Interviewer: The target is a STAS domain-containing protein from Pseudomonadota: MTGNRPSRDAEAIAISDALTFDTVARMLAASESWFRPDAGPLTIDLAGATRVDSAGVALLLEWQERAERAGRKLNFVRAAEQVHQIVQVSGLGKALDLR

The starting design is a 94-residue minibinder: GDKYIFTAYRVKDEEDDYVIGVLIYQKDGDPENAFAFIVRYDIEGDKIKTTSLFFRDEIIPKEEIKELLEEDPEILKVFEKLVEKIKSGEFEEQ

This is the structural model for those sequences.
Amino acid sequence: MTGNRPSRDAEAIAISDALTFDTVARMLAASESWFRPDAGPLTIDLAGATRVDSAGVALLLEWQERAERAGRKLNFVRAAEQVHQIVQVSGLGKALDLR
Amino acid sequence: GDKYIFTAYRVKDEEDDYVIGVLIYQKDGDPENAFAFIVRYDIEGDKIKTTSLFFRDEIIPKEEIKELLEEDPEILKVFEKLVEKIKSGEFEEQ
Repeated sequence: MTGNRPSRDAEAIAISDALTFDTVARMLAASESWFRPDAGPLTIDLAGATRVDSAGVALLLEWQERAERAGRKLNFVRAAEQVHQIVQVSGLGKALDLR
Repeated sequence: GDKYIFTAYRVKDEEDDYVIGVLIYQKDGDPENAFAFIVRYDIEGDKIKTTSLFFRDEIIPKEEIKELLEEDPEILKVFEKLVEKIKSGEFEEQ
């Protein structure tokens, strides 16, 4: 099926590192330029995030906040099961658009 | 030294107006000695509605969280810091 890409004009950023207590500060610094104002929808692809703990989910929430301040819709794709589990247990479904 | 990472996100629509607050604590910068609180704070009622606690990879059952807050001063201190940060209104500026 060839229709799996994000909406047209959507920017996509692929994560290639773990999202954990060890990496959160580096990932926050790396992400400072991602949230340009009024640049249309943004997709963050989590397939390459080999490990995500609770600090990583906090990072996703911070990214959601930054996207909203920039006026951009943000969604996450290909999150591992552990991400979905943490989101479900913590009631983050309205805050984080996990696809 | 101890490390704290705070983030918050306000959910507001026709039926809801609440903040999801997260505080991550890493004792002495050690990822093996870390935990995180995630809470829902209802702005209208000025109260915490739900609390989740995660020790590294472990999800702490809801019934145990109350006991931990009563028995462990370090966990209580971190929870109180999260509440302080939410109520200070820092989430409106992030």

How does it sit on the target?

Designer: All structures and outcomes here are computed, with no experiment to confirm them. The binder lays four strands against the target's helices and loops. Binder T7 and Y9 meet the helix carrying target L61, E62 and E68, while binder I24 and A34 touch target F21. Binder I20, I38, F54 and I59 line the target stretch from Q85 to L92, and binder D13 and D16 form salt bridges with target K94.

Interviewer: Binder F35 grazes target F21, and binder F54 rests on target S54 and I86. Does F35K+F54W improve binding?

Designer: No, it is predicted to be a large regression. The variant cannot be placed reliably, so its contacts are unknown. A charge on strand 3 might disturb the fold, or tryptophan on strand 4 might crowd the interface. The starting design stays.

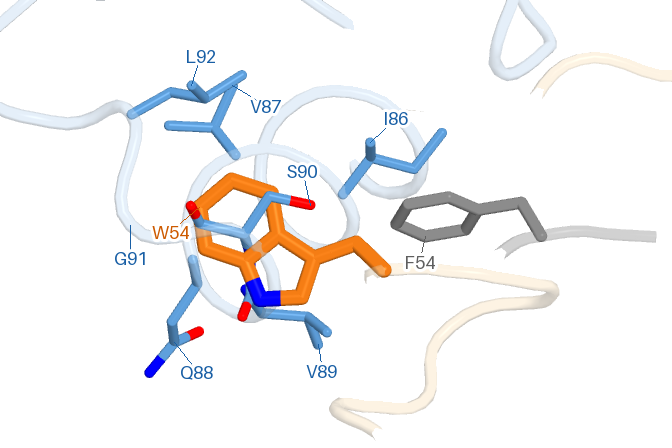
F54W laid onto the earlier pose beside target I86 to L92, with the old side chain gray, the new one orange and target residues blue. Throughout, dashed lines are the polar contacts of just the one model drawn; the description keeps to bonds found in a majority of the models.

Interviewer: On strand 1, binder Y9 touches target L61, Q64, E65 and A95 and hydrogen-bonds to E68. Binder E92, in a loop, has no lasting contact. What would you expect from Y9K+E92L?

Designer: Probably stronger binding, by the prediction, so both swaps carry forward. K9 still touches target L61, Q64 and A95 and forms a salt bridge with E68. Binder L92 makes no steady contact, while binder R56 gains target F21. Lysine's long stem and charged tip plausibly suit this site, but neither swap can take the credit alone.

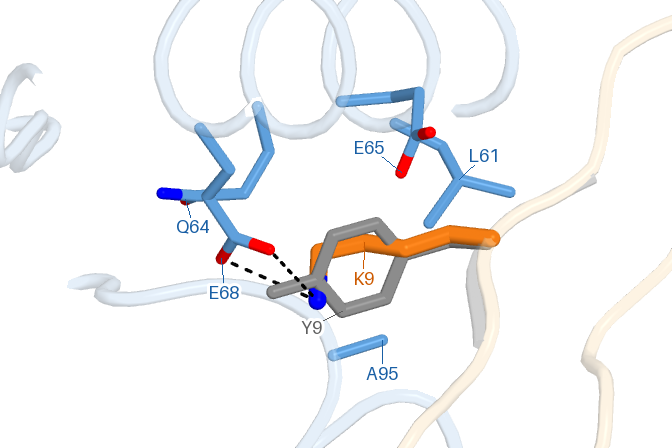
Y9K beside target L61, Q64, E65, E68 and A95.

Interviewer: Binder loop residue R56 touches target F21 and pairs with D22, though it lies near the target's positive R51. What is your verdict on R56G?

Designer: Unfavourable; predicted binding goes down. Glycine only brushes target F21, D53 and S54. Arginine's salt bridge and packing apparently outweigh any repulsion, and glycine may also loosen the loop.

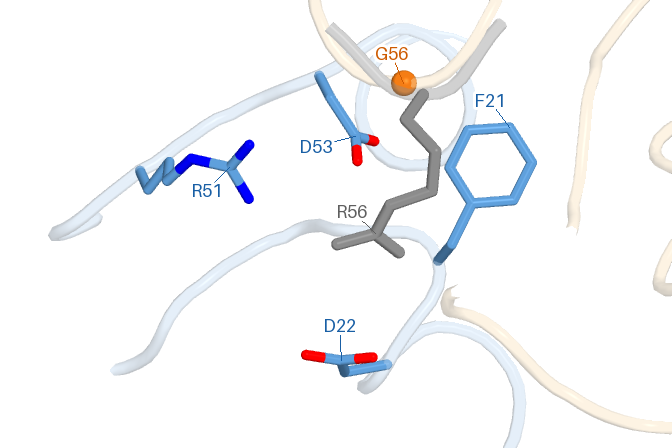
R56G beside target F21, D22, R51 and D53.

Interviewer: Binder I59, also in a loop, leans on target Q85 and V89. Does I59P make a better binder?

Designer: No, a worse one in the prediction. Proline holds no steady contact, and binder F54 loses target I86. The likely cost is lost hydrophobic packing, perhaps with a bend in the loop that shifts its neighbours.

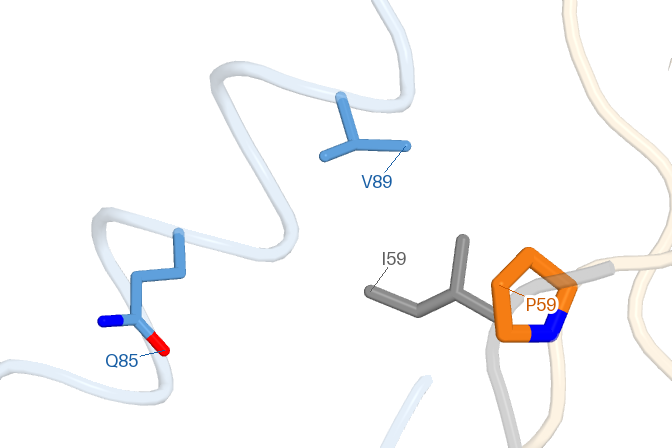
I59P beside target Q85 and V89.

Interviewer: Binder K9 pairs with target E68, and binder I38 on strand 3 sits against target S90 and L92. Does K9Y+I38P undermine the best design so far?

Designer: Yes, predicted binding falls sharply. Y9 touches target L61, E68 and A95 and hydrogen-bonds to Q64, while P38 scarcely reaches target S90. I suspect the proline, which lacks the backbone NH used in strand pairing, though this variant does not isolate it.

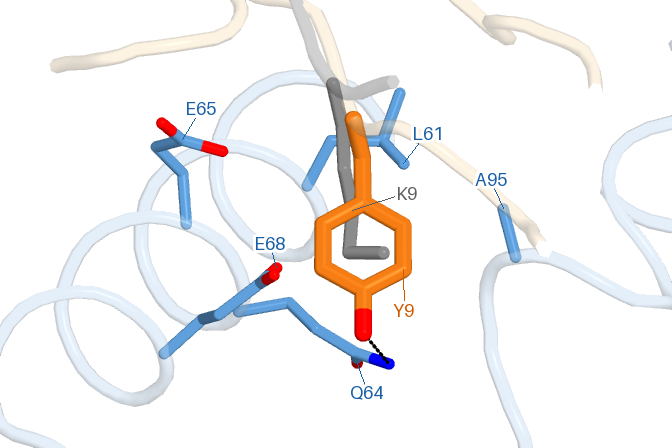
K9Y beside target L61, Q64, E65, E68 and A95.

Interviewer: Binder A8 just brushes target E65, and binder A34 on strand 3 meets target F21. Is A8E+A34V an improvement?

Designer: No, a large computed regression. V34 reaches target F21 and V24, and E8 holds no contact. Meanwhile binder Q26 loses its hydrogen bond to target F21, and binder P31 loses its contact there. Valine may crowd that corner, or glutamate may sit poorly near the acidic target helix.

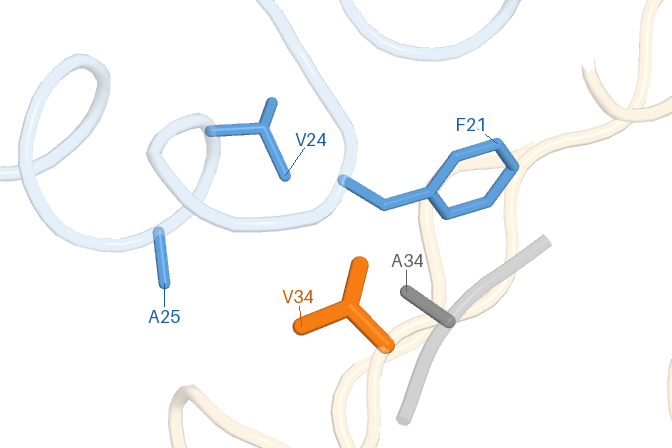
A34V beside target F21, V24 and A25, with the old binder laid onto the new pose.

Interviewer: Binder A36 on strand 3 also touches target F21, and binder K9 lies along target L61, Q64 and A95. What should K9F+A36F do to binding?

Designer: I would expect it to weaken greatly. No trustworthy pose emerges, so contacts cannot explain the result. A ring may not fit where alanine sits, and phenylalanine at position 9 offers target E68 no polar partner.

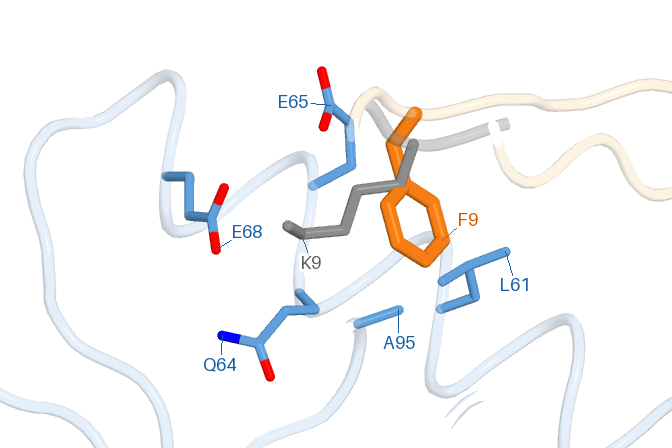
K9F laid onto the earlier pose beside target L61, Q64, E65, E68 and A95.

Interviewer: Binder R10 has no regular target partner, while Q26 on strand 2 hydrogen-bonds to the backbone of target F21. How do you judge R10K+Q26H?

Designer: Very unfavourable; modelled binding drops a long way. K10 has no partner either, and H26 only skims target F21. Binder P31 loses F21, and binder D16 loses its salt bridge to target K94. Histidine may fit this edge poorly, or R10 may support the binder's own structure.

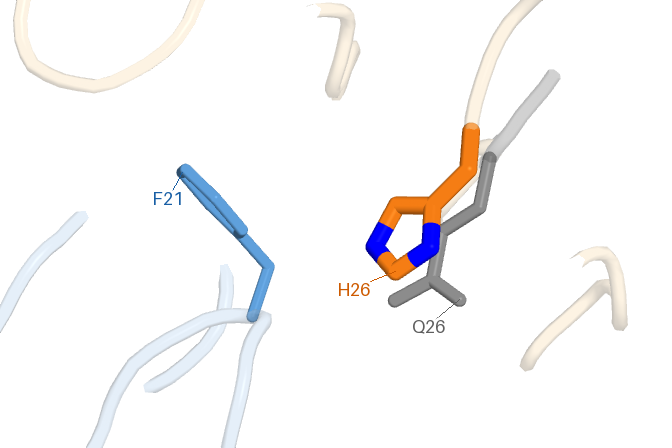
Q26H beside target F21.

Interviewer: Binder I24 on strand 2 nestles among target F21, A55 and A58. Does I24L make this a better binder?

Designer: Yes, it is predicted to, and it joins the best design so far. Leucine keeps the same partners. Binder Q26 gains packing against target F21 as binder A36 loses it, binder R56 gains a backbone hydrogen bond with target S54, and binder D57 meets target D53. Moving the side chain's branch outward probably lets the surfaces settle together better.

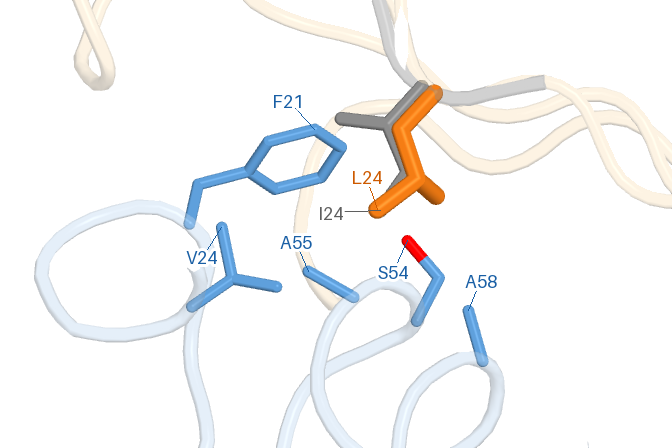
I24L beside target F21, V24, S54, A55 and A58.

Interviewer: Binder Q26 now rests against target F21 as well as bonding to its backbone. Does Q26Y undermine that?

Designer: No, it keeps pace in the prediction. Tyrosine preserves both interactions, although binder I5 loses target V24 and L28. The ring seems tolerated without adding anything overall, so Q26 stays.

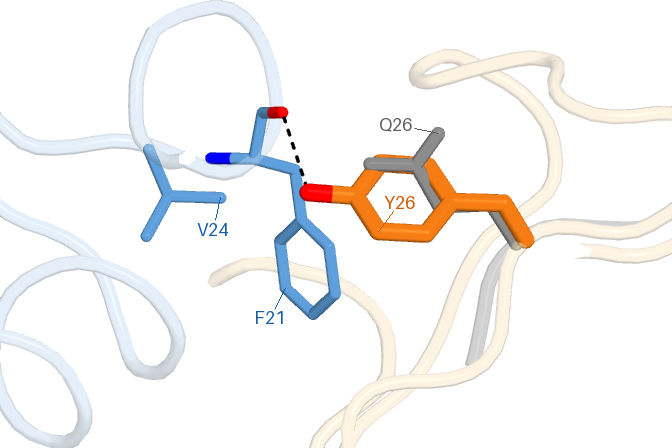
Q26Y beside target F21 and V24.

Interviewer: Binder loop residue D57 lies against target D53. Does D57W represent an improvement?

Designer: No, a predicted regression. Tryptophan touches target R51 as well as D53, and binder R56 is no longer near the like charge of R51, so the contacts do not explain the loss. Perhaps a small polar residue suits this loop and its charged surroundings better.

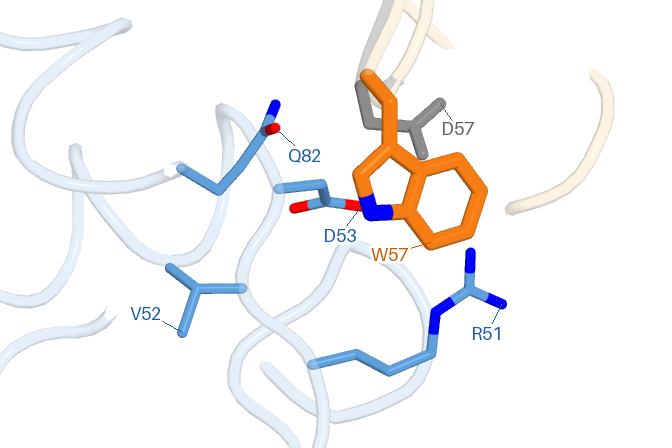
D57W beside target R51, V52, D53 and Q82.

Interviewer: Binder K9 has its salt bridge to target E68, and binder A34 touches target F21. What do you expect K9W+A34S to do?

Designer: Probably weaken binding a great deal, as modelled. W9 spreads over target L61, Q64, E65, E68 and A95 without a salt bridge. S34 still meets target F21, but binder Q26 loses its packing there and binder I5 loses target V24. Either bulk at position 9 or polarity at 34 could be responsible.

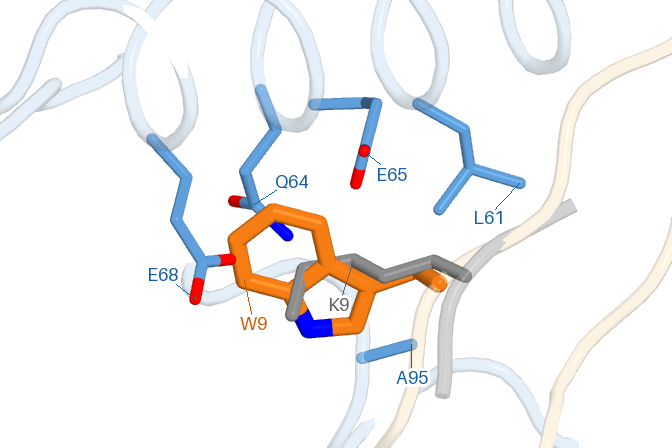
K9W beside target L61, Q64, E65, E68 and A95.

Interviewer: What about K9Y+Q26M, which replaces the binder's salt-bridge partner for target E68 and its hydrogen-bond partner for target F21?

Designer: My verdict is neutral; predicted binding is flat, and neither swap is kept. Y9 hydrogen-bonds to target E68 and covers L61, Q64, E65 and A95. M26 touches target F21 without a hydrogen bond. Unless the effects cancel, tyrosine is a fair substitute for lysine here.

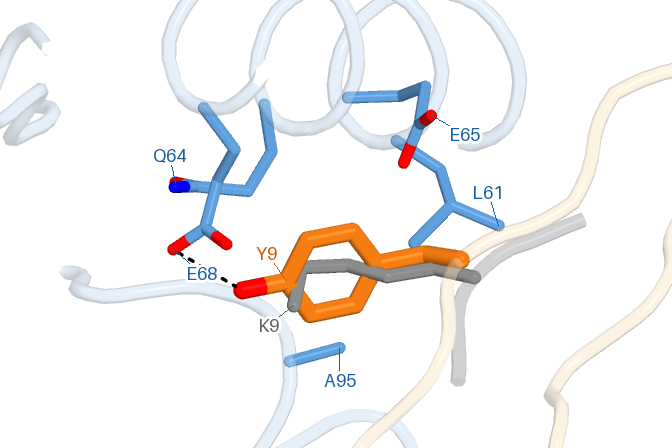
K9Y among target L61, Q64, E65, E68 and A95.

Interviewer: Binder T7 on strand 1 touches target A58 and hydrogen-bonds to E62, while binder D57 meets target D53. Does T7V+D57W make a better binder?

Designer: No, a far worse one by computation. V7 touches target L61 and E62 but has no hydroxyl for the hydrogen bond. W57 only grazes target D53 and Q82, and binder R56 loses target F21 and D22. D57W is already unfavourable alone, and losing the hydroxyl plausibly adds to the damage.

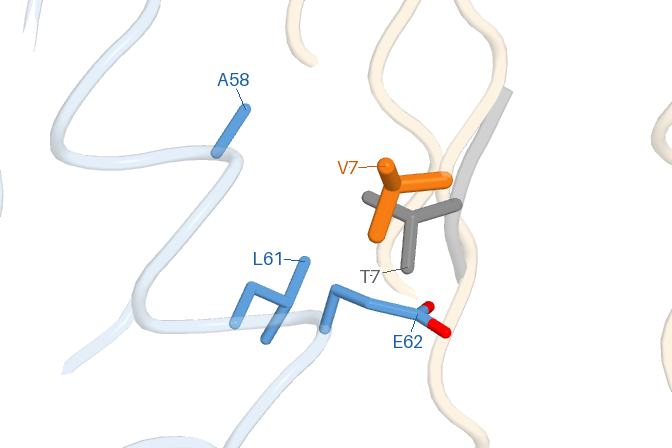
T7V beside target A58, L61 and E62.

Interviewer: Binder I20 on strand 2 contacts target L92, and binder loop residue P31 rests on target F21 and D22. Does I20V+P31K undermine the best design so far?

Designer: No, predicted binding holds level, and the design stays unchanged. V20 still reaches target L92. K31 has no lasting contact, and binder Q26 lets go of target F21, which suggests these edge contacts are dispensable.

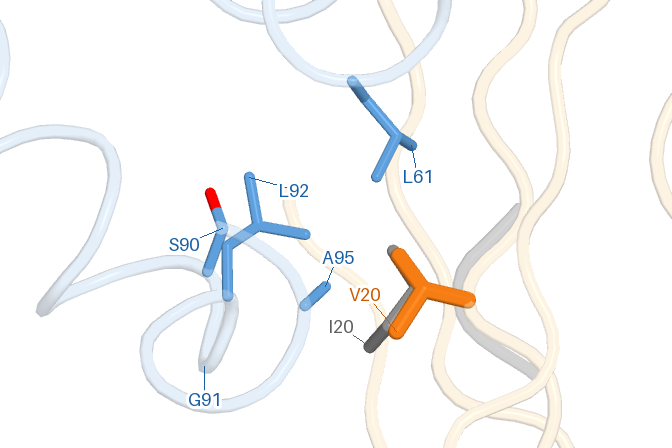
I20V beside target L61, S90, G91, L92 and A95.

Interviewer: Binder I20 again touches target L92, while binder R40 on strand 3 has no steady partner. Is I20A+R40L an improvement?

Designer: Yes, a predicted improvement, and both swaps carry forward. A20 only brushes target L61, L92 and A95, while L40 settles against target G91. Binder T7 gains target L61, and binder F54 gains target S90. Alanine may let the sheet sit closer, and leucine may cover the backbone that glycine leaves exposed, but their shares cannot be separated.

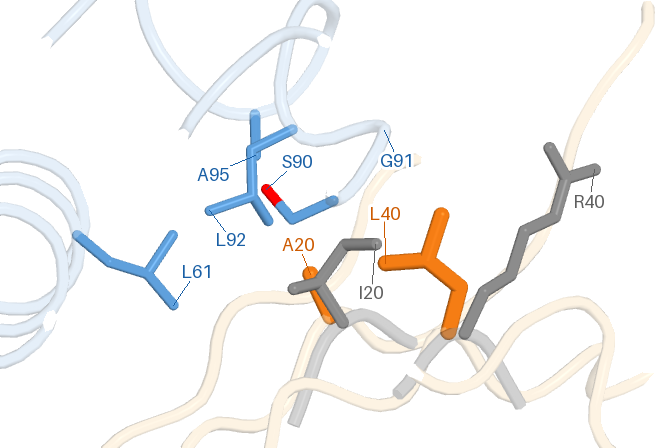
I20A+R40L beside target L61, S90, G91, L92 and A95.

Interviewer: Binder Q26 still touches target F21 and bonds to its backbone. What would Q26M alone do to binding, if anything?

Designer: Probably nothing, the prediction says, so Q26 remains. Methionine keeps the packing without the hydrogen bond, and binder F91 gains a backbone hydrogen bond to target R69. Glutamine's bond appears to be optional.

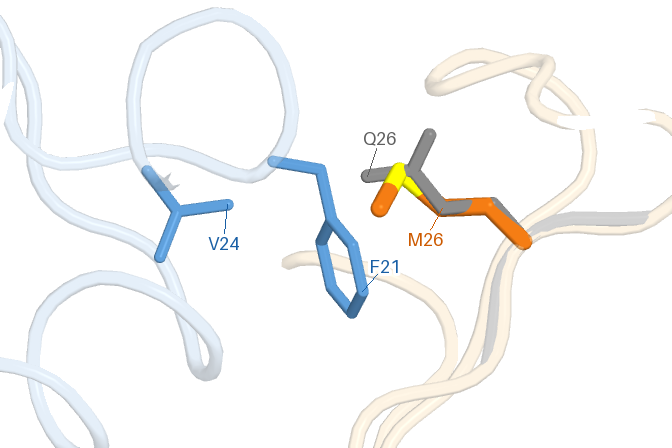
Q26M beside target F21 and V24.

Interviewer: Binder T50 on strand 4 hardly reaches target S90. What verdict would you give T50K?

Designer: Neutral; computed binding is about the same, and T50 stays. Lysine hydrogen-bonds to the backbone of target V89 and lies over S90 and G91. The cost of restraining a flexible, well-hydrated side chain may offset those contacts.

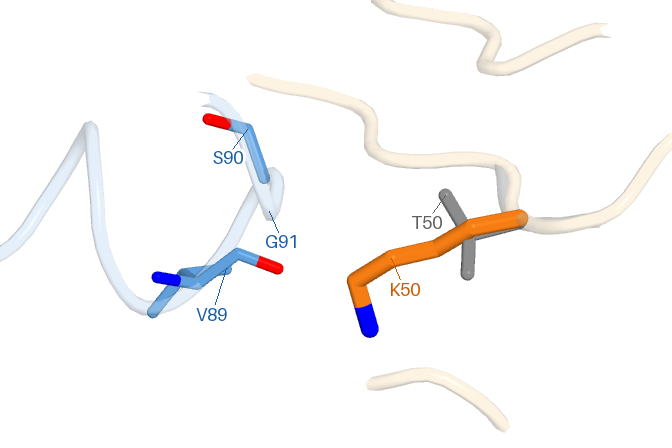
T50K beside target V89, S90 and G91.

Interviewer: Which design comes out best overall?

Designer: The one carrying Y9K+I20A+I24L+R40L+E92L. It is predicted to bind far better than the start, with a confidently modelled interface. Its sequence is: GDKYIFTAKRVKDEEDDYVAGVLLYQKDGDPENAFAFIVLYDIEGDKIKTTSLFFRDEIIPKEEIKELLEEDPEILKVFEKLVEKIKSGEFLEQ

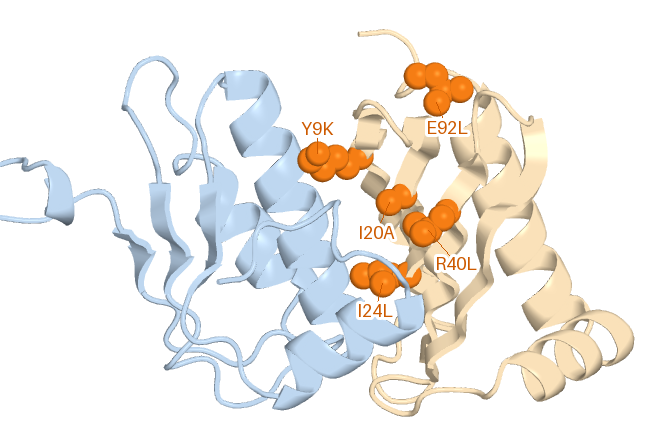
The final complex, with the target pale blue, the binder pale orange and side chains that differ from the start as orange spheres.

Interviewer: So what does this target want from a binder?

Designer: The predictions favour an intact sheet with a closely fitted, nonpolar centre. Leucine at binder position 24, against target F21, A55 and A58, is the one gain traced to a single swap. Alanine at 20 and leucine at 40 are favoured as a pair, alongside binder I38, F54 and I59 over the target stretch from Q85 to L92.

Around that centre, they favour polar partners for the target's charges: binder T7 for target E62, lysine or tyrosine at 9 for target E68, and binder R56 for target D22. Binder D13 and D16 pair with target K94, though no variant tests them. Binder position 26 accepts glutamine, tyrosine or methionine.

They disfavour glycine at binder position 56, tryptophan at 57 and proline at 59. With less certainty, because the swaps come in pairs, they also argue against proline in strand 3, anything larger than alanine at 34 or 36, and the combinations F35K+F54W and R10K+Q26H. A bigger side chain that touches more of the target is no guarantee of better predicted binding.